User: The target is heme ligase from Plasmodium falciparum.

Target sequence: MKNRFYYNLIIKRLYTRSGGLRKPQKVTNDPESINRKVYWCFEHKPVKRTIINLIYSHNELKIFSNLLNHPTVGSSLIHELSLDGPYTAFFPSNEAMQLINIESFNKLYNDENKLSEFVLNHVTKEYWLYRDLYGSSYQPWLMYNEKREAPEKLRNLLNNDLIVKIEGEFKHCNHSIYLNGSKIIRPNMKCHNGVVHIVDKPIIF

Starting minibinder: SKIEQLKELLDFMQEVQEEMAEKRENMAEVRKKLAAVKKKEKAADEDDEEAQDDFNWKKDLLQDKLEIFSGMYRFLQAIAAEIRKEMARVKRQM

Predicted complex (target, then binder):
Amino acid sequence: MKNRFYYNLIIKRLYTRSGGLRKPQKVTNDPESINRKVYWCFEHKPVKRTIINLIYSHNELKIFSNLLNHPTVGSSLIHELSLDGPYTAFFPSNEAMQLINIESFNKLYNDENKLSEFVLNHVTKEYWLYRDLYGSSYQPWLMYNEKREAPEKLRNLLNNDLIVKIEGEFKHCNHSIYLNGSKIIRPNMKCHNGVVHIVDKPIIF
Amino acid sequence: SKIEQLKELLDFMQEVQEEMAEKRENMAEVRKKLAAVKKKEKAADEDDEEAQDDFNWKKDLLQDKLEIFSGMYRFLQAIAAEIRKEMARVKRQM
């Protein structure tokens, strides 16, 4: 929309008229929020797989899954990620894992504490679907009572911050979500104990 | 002048109507794509979890697009309504 005097005047009137008595709807992270999508995206069946089941079964997570086969820390990582959560995980794809050179990967794999930190840095608590991460703050056409807040950051299992950055044009539905520079490339893989998104770079602190 | 104000409001209304037509076309395209994904989903193996995740992702993306375009359309409708009220107000001042 062009920047015009009447555009600004009318927009101000619309937001003043509609927003005075209503609060924006907050993004909720309870499991039932997955089933409250606006249109028709209902889950018709219970999701049986866990995050661990997904890690081992998904073709894009084969390199990441090998970290859970580590002889000393693998079982504790599997146990942690098998808890009820809910968790939201941002796991690097095979191509993303290959950005780590072989020397750095071997150092990571052979340092038990670093390996555990690397894995757990990719996991947060709470349910964060893709749309929950961008909310309604980038959709100025929504009326006040339809707005949803999005997080500026997520705190992972090690209390490190994942900074949520959104780029692109919502007007043309061409936006991308980044977590500390890692782009979500395959979102919303639902599990019994959480949701998994695949990212294009490892998340490193 | 009031005549110049009405001309500006009419130009604005034309822009809004053109954007509304664009959003209607966008929504129709998304609905068509969504129907195609649902048709492919019915023909696919329900036990192939990776394929089902891909269909669910495509459906979620198309649903988000539809929600975005629909919201834009409703917003444009509200703008058009306010333009009509302002034109009526200006006409009464003439």

Reply: Every structure and binding outcome here is computed rather than measured.

User: The first round applies p.Asp54Trp/p.Lys59Met/p.Phe69Val to the binder. What happens?

Reply: Asp54 forms a salt bridge with target Arg186, Phe69 rests against target Cys173, and Lys59 has no regular partner. The predicted effect is negative, so the starting design remains the incumbent. The variant cannot be placed reliably; losing a charge pair or an aromatic ring may matter, but no swap can be singled out.

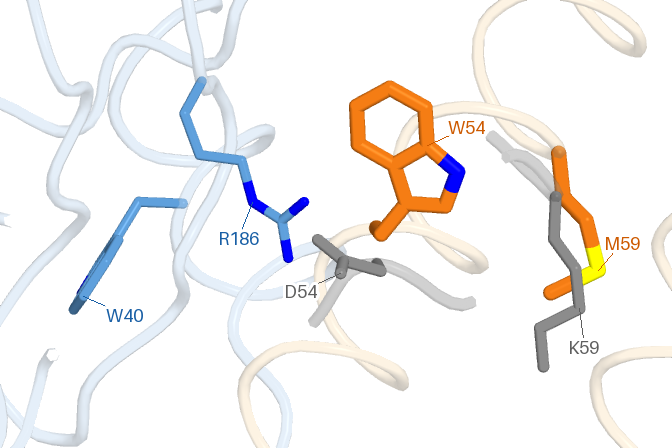
Binder swaps p.Asp54Trp/p.Lys59Met, old side chains gray and new orange, with target Trp40 and Arg186 in blue. Each close-up shows one of several predicted models, with close polar atoms joined by dashes; only those that persist from model to model count as bonds in the text.

User: What about p.Val16Thr?

Reply: Binder Val16 only grazes target Met1. Predicted binding is about the same, and the incumbent stays. Threonine grazes Met1 too, suggesting a peripheral position.

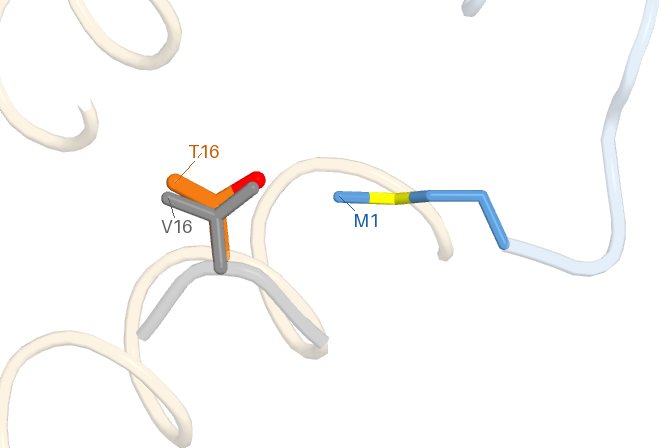
The p.Val16Thr swap beside target Met1.

User: And p.Glu67Leu?

Reply: Binder Glu67 pairs with target Arg131. The modelled interface holds level, so the swap is not kept. Leucine lies against target Asp30 and Arg131, perhaps making up in packing for the lost salt bridge.

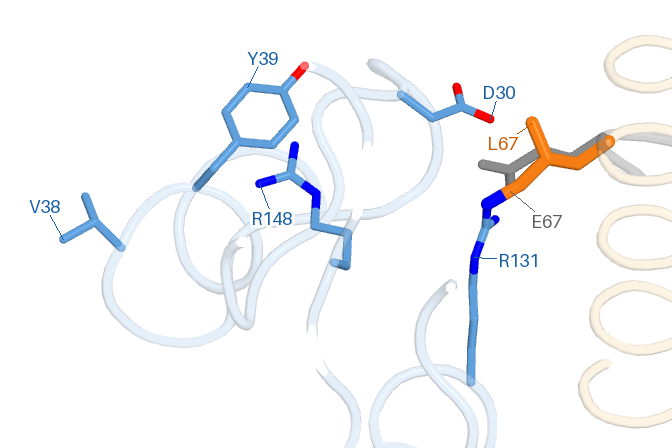
The p.Glu67Leu swap with target Asp30, Val38, Tyr39, Arg131 and Arg148.

User: What does p.Asp60Leu do?

Reply: Binder Asp60 hydrogen-bonds to target Asn188. The variant is predicted to bind more weakly and is dropped. Its placement is uncertain, but leucine's side chain cannot make that bond, a plausible cause.

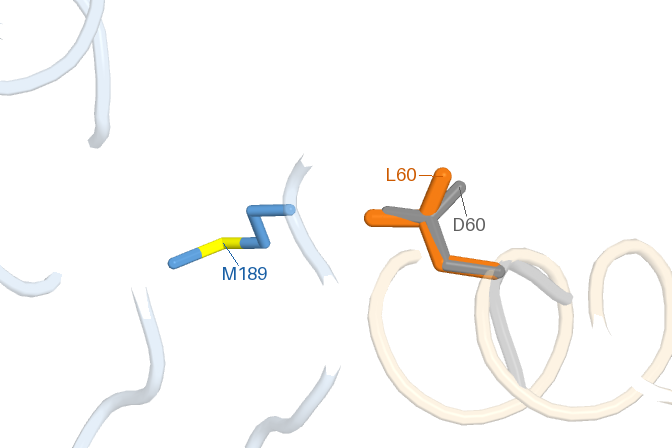
The p.Asp60Leu swap near target Met189, with the old binder laid onto the new pose.

User: How does p.Lys91Arg fare?

Reply: Binder Lys91 has no consistent contact with the target. The predicted effect is neutral, and lysine stays. Arginine finds no partner either, which probably explains the indifference.

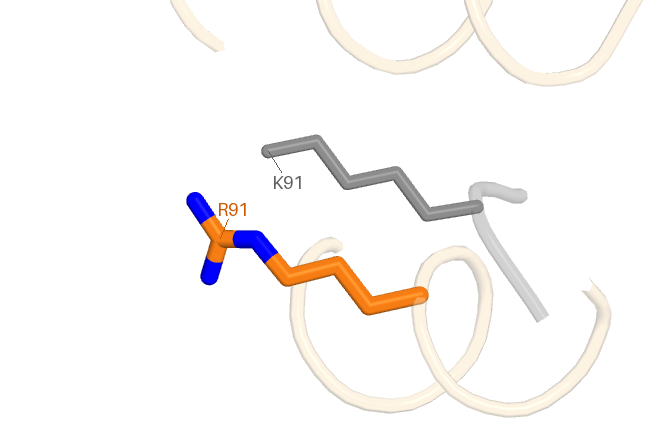
The p.Lys91Arg swap, with no target residue near enough to draw.

User: And p.Glu82Gln?

Reply: Binder Glu82 lies against target Ile10 and Leu14 and forms a salt bridge with Arg17. The modelled interface improves, making this the incumbent. Glutamine meets target Ile10 and Arg13, while binder Asp64 and Phe69 gain contacts with target Arg131 and His172, respectively. The neutral amide may let the helix settle differently.

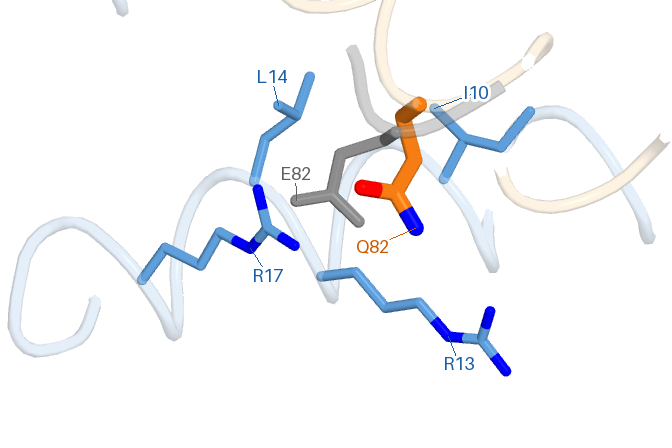
The p.Glu82Gln swap among target Ile10, Arg13, Leu14 and Arg17.

User: What comes of p.Phe69Met?

Reply: Binder Phe69 now touches target His172 and Cys173. The swap is predicted to weaken binding and is discarded. Methionine keeps Cys173 but loses His172, suggesting that a flat ring covers this patch better than a flexible chain.

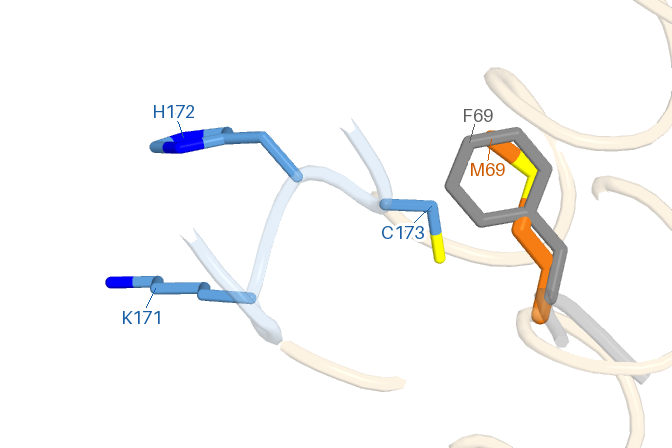
The p.Phe69Met swap with target Lys171, His172 and Cys173.

User: What happens with p.Glu22His?

Reply: Binder Glu22, on the first helix, just brushes target His172. The predicted effect is negative, so glutamate stays. No dependable pose emerges, and the faint original contact does not explain the result.

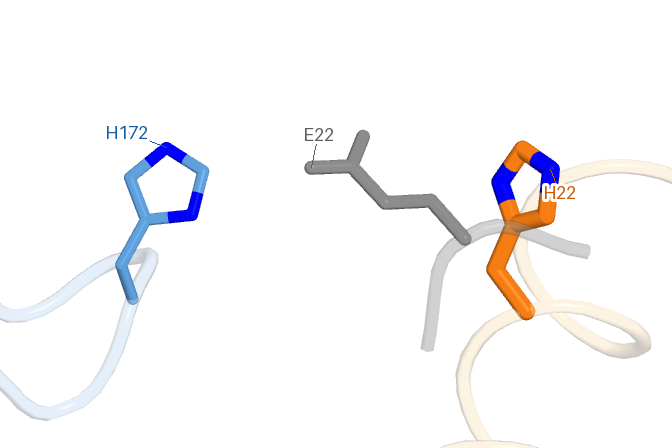
The p.Glu22His swap beside target His172.

User: How about p.Met72Glu?

Reply: Binder Met72 nestles against target Trp141 and Phe170. The modelled interface probably deteriorates, and the incumbent stands. Glutamate keeps Trp141 and pairs with target Lys171, but binder Glu19 loses its own bridge to that lysine, and binder Lys65 and Ile68 leave target Cys173. The new charge may merely displace another while disturbing nearby packing.

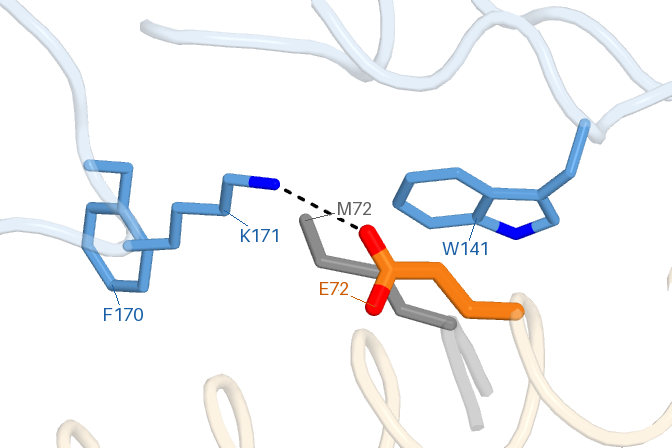
The p.Met72Glu swap with target Trp141, Phe170 and Lys171.

User: This round combines p.Glu8Gln/p.Asp54Glu/p.Ala80Lys. What is the result?

Reply: Binder Glu8 leans on target Tyr6, binder Asp54 pairs with target Arg186, and binder Ala80 makes no lasting contact. The variant is predicted to bind more tightly, and all three swaps enter the incumbent. Gln8 adds a hydrogen bond to Tyr6 and a backbone hydrogen bond with target Asn3, Glu54 keeps the bridge, and Lys80 finds no target partner. The new bonds may help, but the contributions cannot be separated.

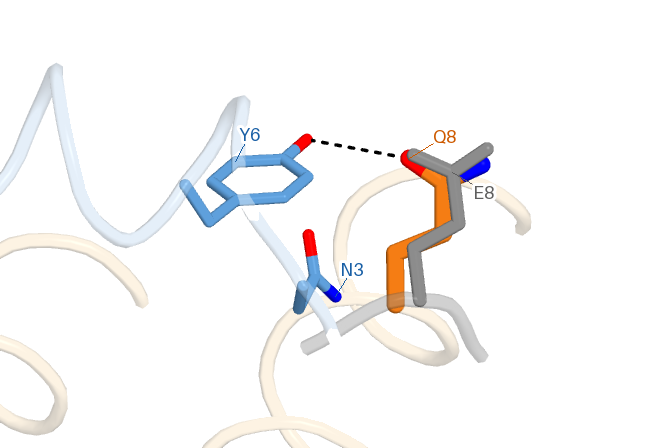
The p.Glu8Gln swap with target Asn3 and Tyr6.

User: And p.Gly71Ser?

Reply: Binder Gly71 scarcely reaches target Trp141. This swap is predicted to strengthen binding and is carried forward. Serine hydrogen-bonds to Trp141, and binder Arg74 regains a salt bridge with target Glu146, although bridges elsewhere lapse. A small hydroxyl seems to use space that glycine leaves empty.

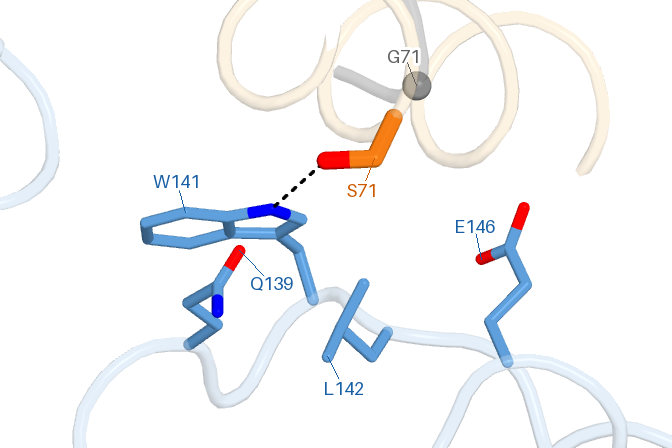
The p.Gly71Ser swap with target Gln139, Trp141, Leu142 and Glu146.

User: What does p.Met72Gln do?

Reply: In this incumbent, binder Met72 touches target Trp141 and Lys171. Predicted binding hardly changes, so methionine stays. Glutamine meets target Met143 and hydrogen-bonds to the backbone of target Phe170, while binder Ser71 and Arg74 lose their bonds. Gains and losses may cancel, and the site seems to tolerate a neutral amide better than a negative charge.

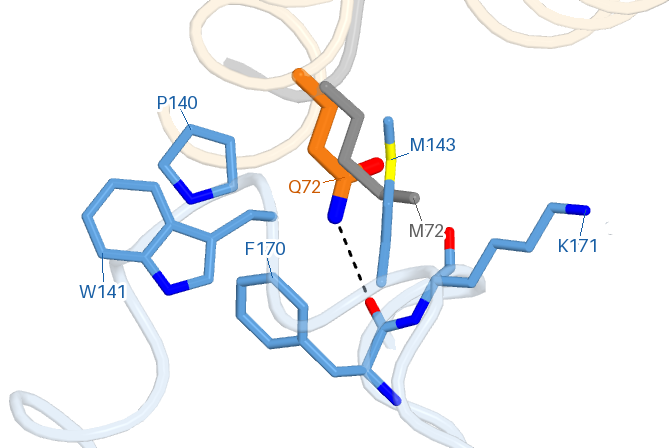
The p.Met72Gln swap with target Trp141, Met143, Phe170 and Lys171.

User: What about p.Phe12Leu?

Reply: Binder Phe12 sits among target Asn3, Tyr6, Tyr7 and Ile10. The predicted effect is neutral, leaving the incumbent in place. Leucine retains both tyrosines and reaches target Met1, so hydrophobic bulk may suffice without a ring.

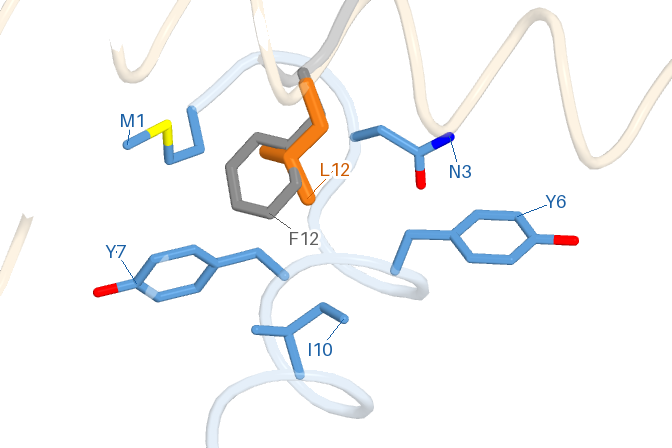
The p.Phe12Leu swap with target Met1, Asn3, Tyr6, Tyr7 and Ile10.

User: And p.Gln82Glu, restoring the original residue?

Reply: Binder Gln82 contacts target Ile10, Arg13 and Leu14. The modelled interface is about as good as before, and glutamine stays. Glutamate touches Ile10 and Leu14 and recovers the bridge to target Arg17. Glutamine's earlier advantage may therefore depend on the surrounding sequence; the contacts do not show why.

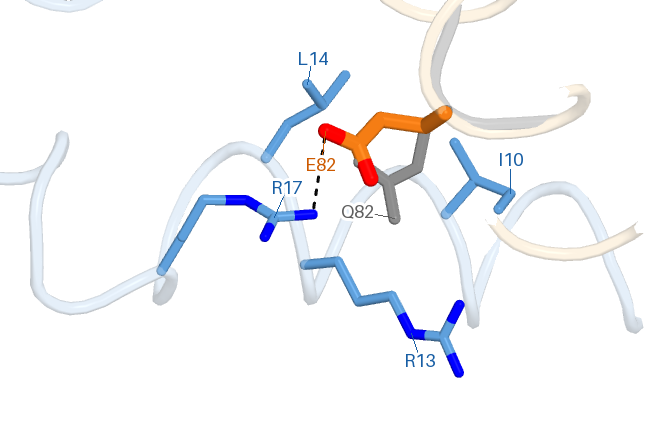
The p.Gln82Glu swap among target Ile10, Arg13, Leu14 and Arg17.

User: Which design is best overall?

Reply: The incumbent carrying p.Glu8Gln/p.Asp54Glu/p.Gly71Ser/p.Ala80Lys/p.Glu82Gln is predicted to bind far more tightly than the start, with moderate confidence in its modelled interface.

Its sequence: SKIEQLKQLLDFMQEVQEEMAEKRENMAEVRKKLAAVKKKEKAADEDDEEAQDEFNWKKDLLQDKLEIFSSMYRFLQAIKAQIRKEMARVKRQM

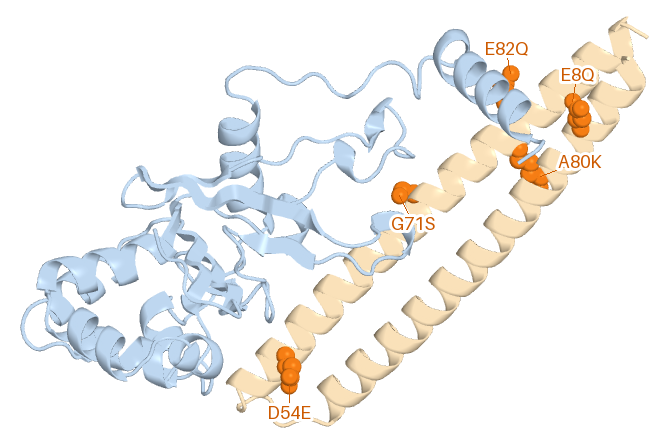
The whole final complex, target pale blue and binder pale orange, with side chains that differ from the start as orange spheres.

User: What does this target want from a binder?

Reply: The predictions favor hydrophobic packing flanked by polar bonds, mostly along the binder's second helix. Binder Leu9, Phe12, Phe75, Ile79 and Ile83 cover the target helix bearing Tyr6, Ile10 and Ile11. Binder Ile68, Phe69 and Met72 cover target Trp141 and the stretch from Phe170 to Cys173, while binder Trp57 and Leu61 meet target Pro187. Salt bridges join binder Asp53, Asp60, Arg74 and Glu86 to target Arg49, Lys190, Glu146 and Arg13, respectively. Most of these positions are untested by swaps.

Among tested binder positions, the predictions favor aspartate at 60, an aromatic ring at 69 and a small hydroxyl at 71. Position 12 accepts phenylalanine or leucine, 72 methionine or glutamine, and 82 glutamine or, in the final setting, glutamate. They disfavor leucine at 60, methionine at 69, histidine at 22 and probably a negative charge at 72, even though it makes a salt bridge.